A methionine, flanked by a valine and a histidine in a surface loop, marks the site of interest on a cupredoxin domain-containing protein from Pseudolabrys taiwanensis. The binder is a nanobody. Every structure and effect on binding here is a prediction model's presumably reasonable guess, and none is measured.

Target: MPLRFYRRVESGVRVMRLRQAILPTIALLGTMLFPAVAPAQQALGIVVQSRQFAPTQLRATADAPFTLKVTNLDANPIEFASAGLRVDRIVSPNTSVTIDVAALPRGRYTFVDVMHGSPQGVLILD

Starting nanobody: QVQLVESGGALVQPGGSLRLSCAASGFTYRVPATRWYRQAPGKEREWVAGMASRTGITSYEDSVKGRFTISRDDARNTVYLQMNSLKPEDTAVYYCNVYSLTQYWGQGTQVTVSS

Numbering runs sequentially along each chain, without an antibody scheme. Each mutant is made from the baseline, the best nanobody so far.

Problem: What does A52N/S53A/Y99I do to the starting design?

Solution: It ranks far worse, and the model cannot place it reliably. In the baseline, CDR2's A52 rests on target M115, S53 hydrogen-bonds to target E79, and CDR3's Y99 covers target V112 and V114. Disturbing any of these could be responsible.

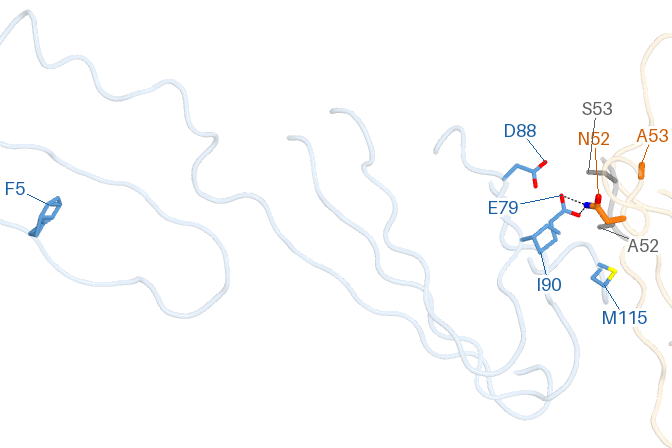
A52N and S53A near target E79 and M115, with old side chains gray, new ones orange and target residues blue. In every panel, a dashed line is a polar contact in that particular model; the text goes by what most predictions agree on, which may be fewer bonds.

Problem: How does Y29M/R35V/S100L fare?

Solution: Predicted binding is much weaker, with no dependable pose. Binder Y29 and S100 have no steady contacts, whereas CDR1's R35 lies along target V114 through G117 and hydrogen-bonds to the V114 backbone. Valine lacks that reach and bonding group, making it the likeliest cause.

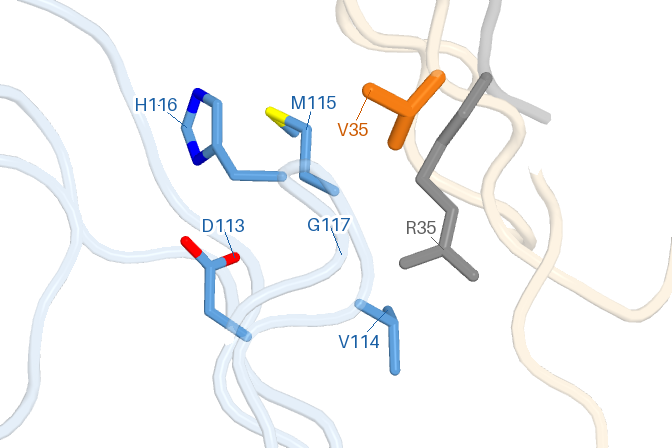
R35V beside target D113 through G117.

Problem: What about R35I/T58W/Y99I?

Solution: This mutant ranks far worse, and its placement is uncertain. Isoleucine cannot supply arginine's hydrogen bond either. Tryptophan also adds bulk where CDR2's T58 only grazes target P77 and M115.

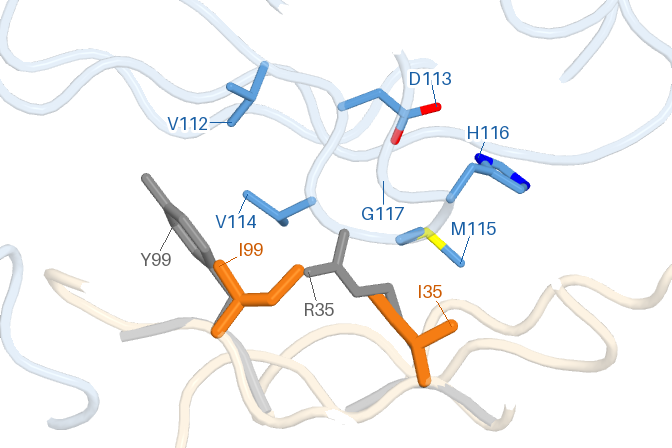
R35I and Y99I overlaid on the baseline pose, with target V112 through G117.

Problem: Does A33S/G50T/T58V make a difference?

Solution: It is predicted to be very harmful, leaving no clear docking arrangement. CDR1's A33 sits against target V114, and CDR2's G50 brushes M115. Larger, more polar side chains may fit poorly against this greasy pair, though no change is tested alone.

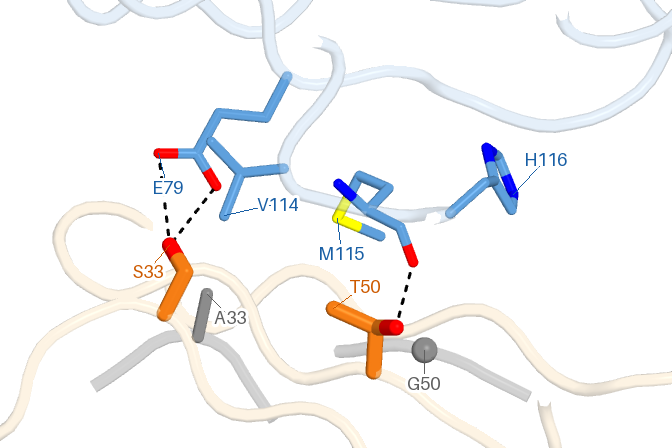
A33S and G50T near target V114 and M115.

Problem: Where does Y29W/A52F/S59K land?

Solution: It ranks far below the baseline, without a trustworthy pose. Binder S59, in CDR2, hydrogen-bonds to target N76 and H116, a spacing lysine probably overshoots. A rigid phenylalanine ring may also crowd target M115.

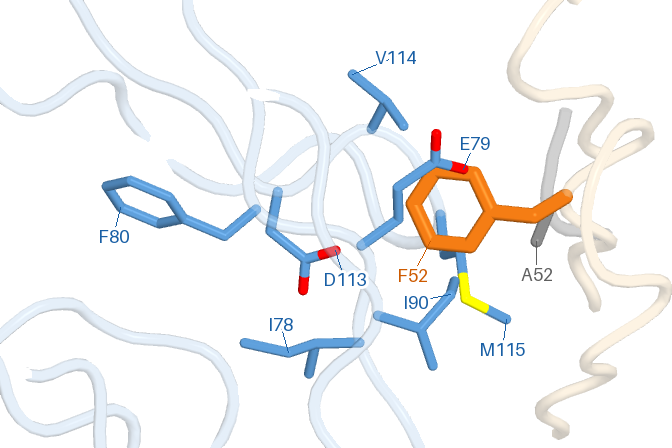
A52F overlaid on the baseline pose, near target E79, I90 and M115.

Problem: What happens with R35G/G50S/T58N?

Solution: Predicted binding drops sharply, and no convincing complex emerges. Glycine removes the entire arginine side chain from the target loop, a plausible explanation even without the two CDR2 changes.

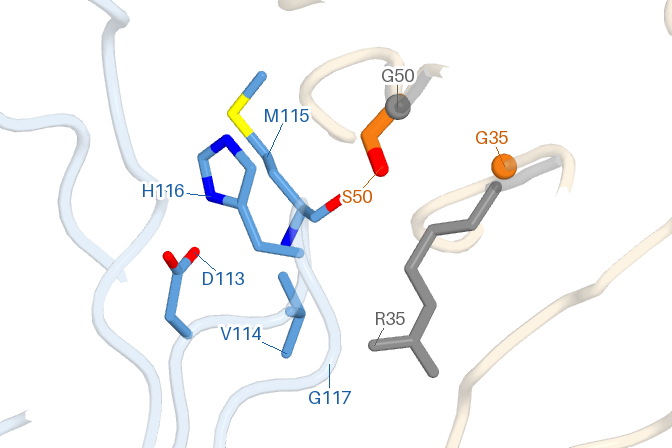
R35G and G50S overlaid on the baseline pose, with target D113 through G117.

Problem: How does Y29L/A33F/I57M compare?

Solution: It ranks much worse and cannot be docked with confidence. Phenylalanine may be too large for alanine's place against target V114. Flexible methionine may also be a poor substitute for CDR2's I57, which nestles against target P77 and I90.

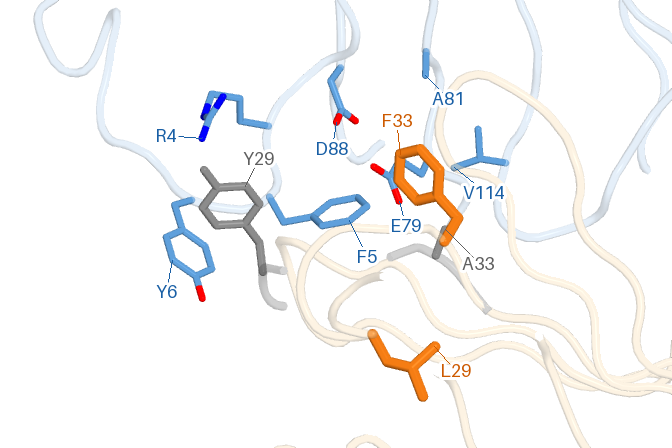
A33F and Y29L overlaid on the baseline pose, near target F5, E79 and V114.

Problem: What is the effect of Y29H/R30G/L101R?

Solution: It is predicted to be harmless, but brings no gain and is not kept. CDR1 positions 29 and 30 have no lasting contact before or after, and CDR3 position 101 loses only a glancing touch on target A83.

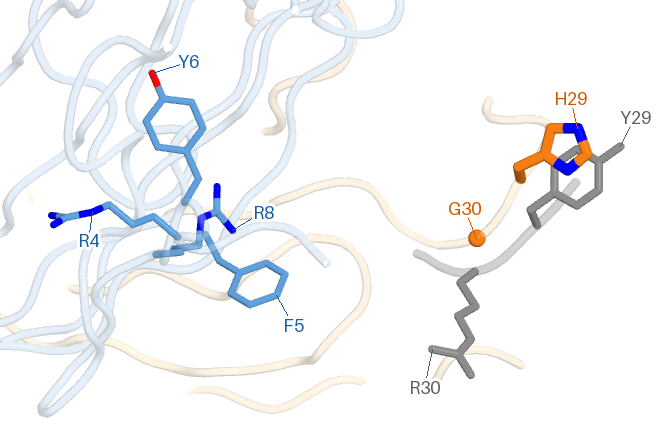
Y29H and R30G with target R4, F5, Y6 and R8.

Problem: And Y29D/R30G/S53A?

Solution: Predicted binding is weaker. Binder position 53 loses its side-chain and backbone hydrogen bonds to target E79, and A52 slips off target M115. Since the previous mutant tolerates R30G, the missing serine hydroxyl is a reasonable suspect, although the new aspartate could contribute.

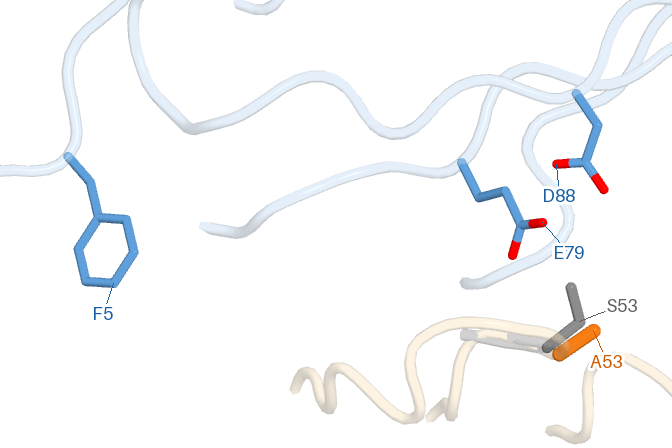
S53A near target F5, E79 and D88.

Problem: What comes of F27I/S53V/S59L?

Solution: The mutant ranks far worse, with its pose unresolved. Both serines become hydrophobic, removing hydroxyls that bond to target E79, N76 and H116. That probably matters more than changing binder F27, which makes no regular contact.

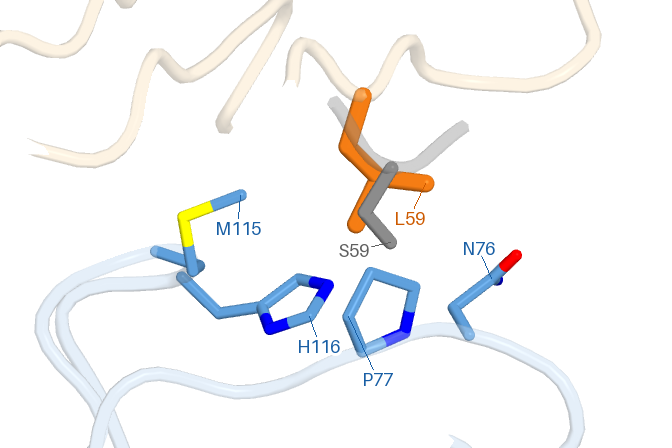
S59L among target N76, P77, M115 and H116.

Problem: How does the model judge R35I/M51V/L101V?

Solution: It predicts much weaker binding and settles on no pose. Binder M51 and L101 only skim the target, so suspicion again falls on losing R35.

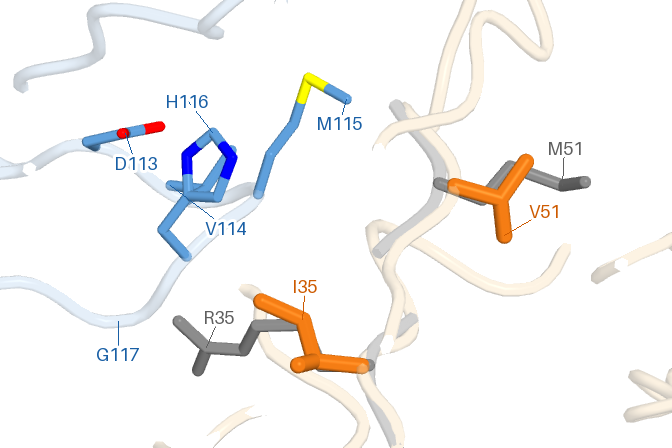
R35I and M51V overlaid on the baseline pose, with target D113 through G117.

Problem: What follows from R30K/S53Y/Y99F?

Solution: The set is predicted to be very harmful, and its placement is unreliable. R30K and Y99F are conservative, while S53Y puts a large ring where a small serine meets target E79. Crowding there is the natural guess.

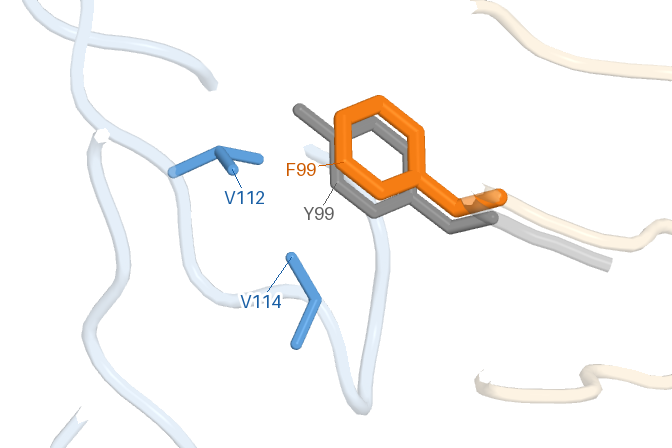
Y99F beside target V112 and V114.

Problem: How does A52L/T55S/Q103D fare?

Solution: It ranks better and becomes the baseline. Where alanine reaches only target M115, leucine touches E79, I90, V114 and M115, apparently filling a largely hydrophobic gap. It is greasier than asparagine and more adaptable than phenylalanine, the earlier replacements here. Binder position 55 still grazes target I90 and position 103 stays out of contact, so leucine is the likely contributor, though it is not isolated.

The pose also shifts. Binder R35 trades packing against target M115 for a hydrogen bond to its backbone, while binder W47 and S59 now press against that methionine. S53 loses its hydrogen bonds to target E79, so these seem dispensable in the new arrangement.

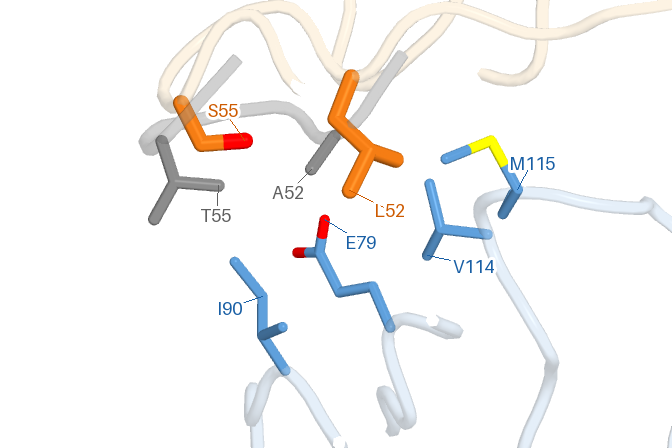
A52L and T55S with target E79, I90, V114 and M115.

Problem: What does F27M/S55E/L101V do to this baseline?

Solution: The ranking is essentially unchanged, so the changes are dropped. None of the new side chains holds a contact. Binder R54 gains a salt bridge to target E79 and a hydrogen bond to the D88 backbone, without evident benefit.

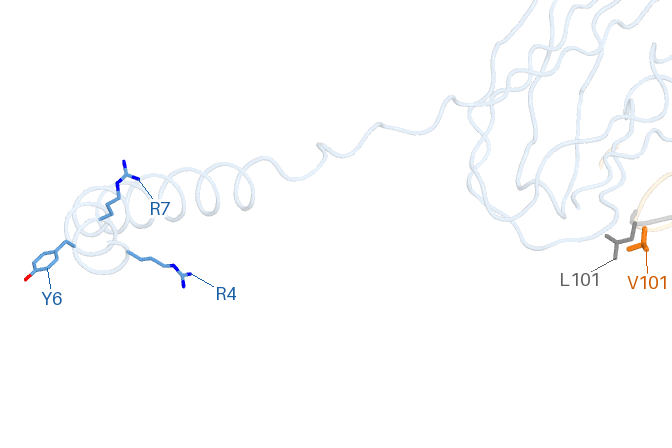
L101V with target R4, Y6 and R7.

Problem: Where does P32K/T34M/Y99F land?

Solution: Predicted binding is stronger, and all three changes are carried forward. In the current baseline, Y99 rests only on target V112, whereas phenylalanine covers V114 too. A ring without a hydroxyl may suit these valines, which would point to the accompanying changes in the earlier Y99F mutant. In CDR1, position 32 still brushes target V114 and position 34 has no steady contact, but either could help by shaping the binder.

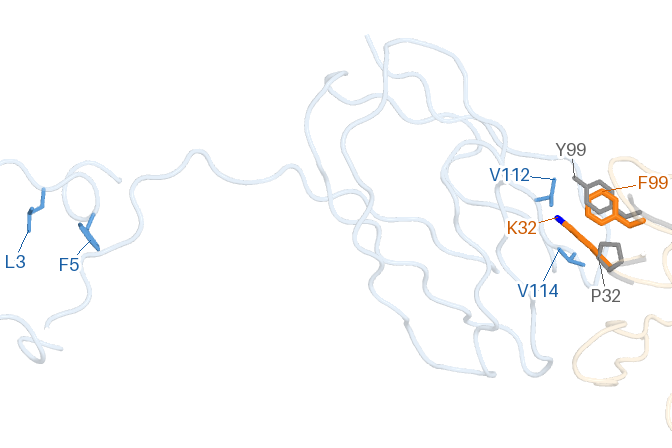
Y99F and P32K near target L3, F5, V112 and V114.

Problem: What happens with R35E/G50F/S59I?

Solution: It ranks far worse than the new baseline, with no credible pose. Glutamate cannot donate arginine's hydrogen bonds to the backbone of target V114 and M115. Isoleucine cannot keep serine's bond to target N76, and phenylalanine may crowd M115.

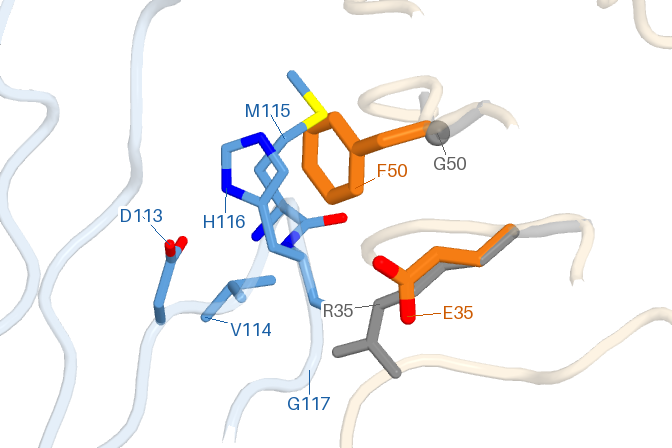
R35E and G50F overlaid on the baseline pose, with target D113 through G117.

Problem: How about R35D/G50S/S59I?

Solution: Predicted binding is far weaker, and the docking is again uncertain. A smaller residue at binder position 50 brings no rescue, consistent with the loss of R35 and S59 being costly.

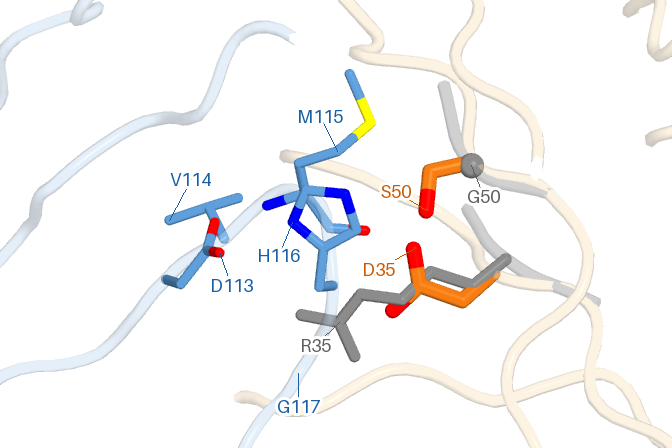
R35D and G50S overlaid on the baseline pose, with target D113 through G117.

The best design overall is P32K/T34M/A52L/T55S/Y99F/Q103D. It ranks far better than the start, and its interface is confidently predicted.

Final nanobody: QVQLVESGGALVQPGGSLRLSCAASGFTYRVKAMRWYRQAPGKEREWVAGMLSRSGITSYEDSVKGRFTISRDDARNTVYLQMNSLKPEDTAVYYCNVFSLTDYWGQGTQVTVSS

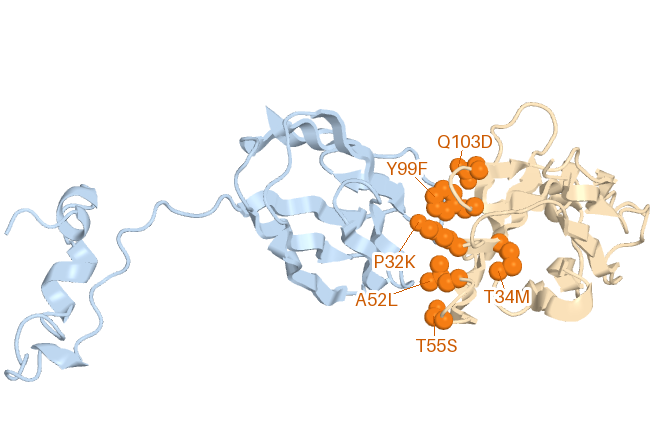
The final complex, with the target pale blue, the binder pale orange and side chains that differ from the start as orange spheres.

The predictions favor a binder that hydrogen-bonds to the backbone of the target's V114–H116 loop while covering the hydrophobic side chains around it. Binder R35 and the framework aromatics Y37 and W47 supply those bonds. The cover comes from a small A33 on target V114, a medium aliphatic L52 between target I90, V114 and M115, a branched I57 on target P77 and I90, and an aromatic F99 over target V112 and V114. At the polar edge, binder S59 and framework K65 bond to target N76.

The predictions disfavor replacing binder R35 or S59, enlarging A33 or G50, and putting aromatic rings at 52 or 53, although each warning comes from changes made in combination. Binder positions 29, 30 and 101 appear more forgiving.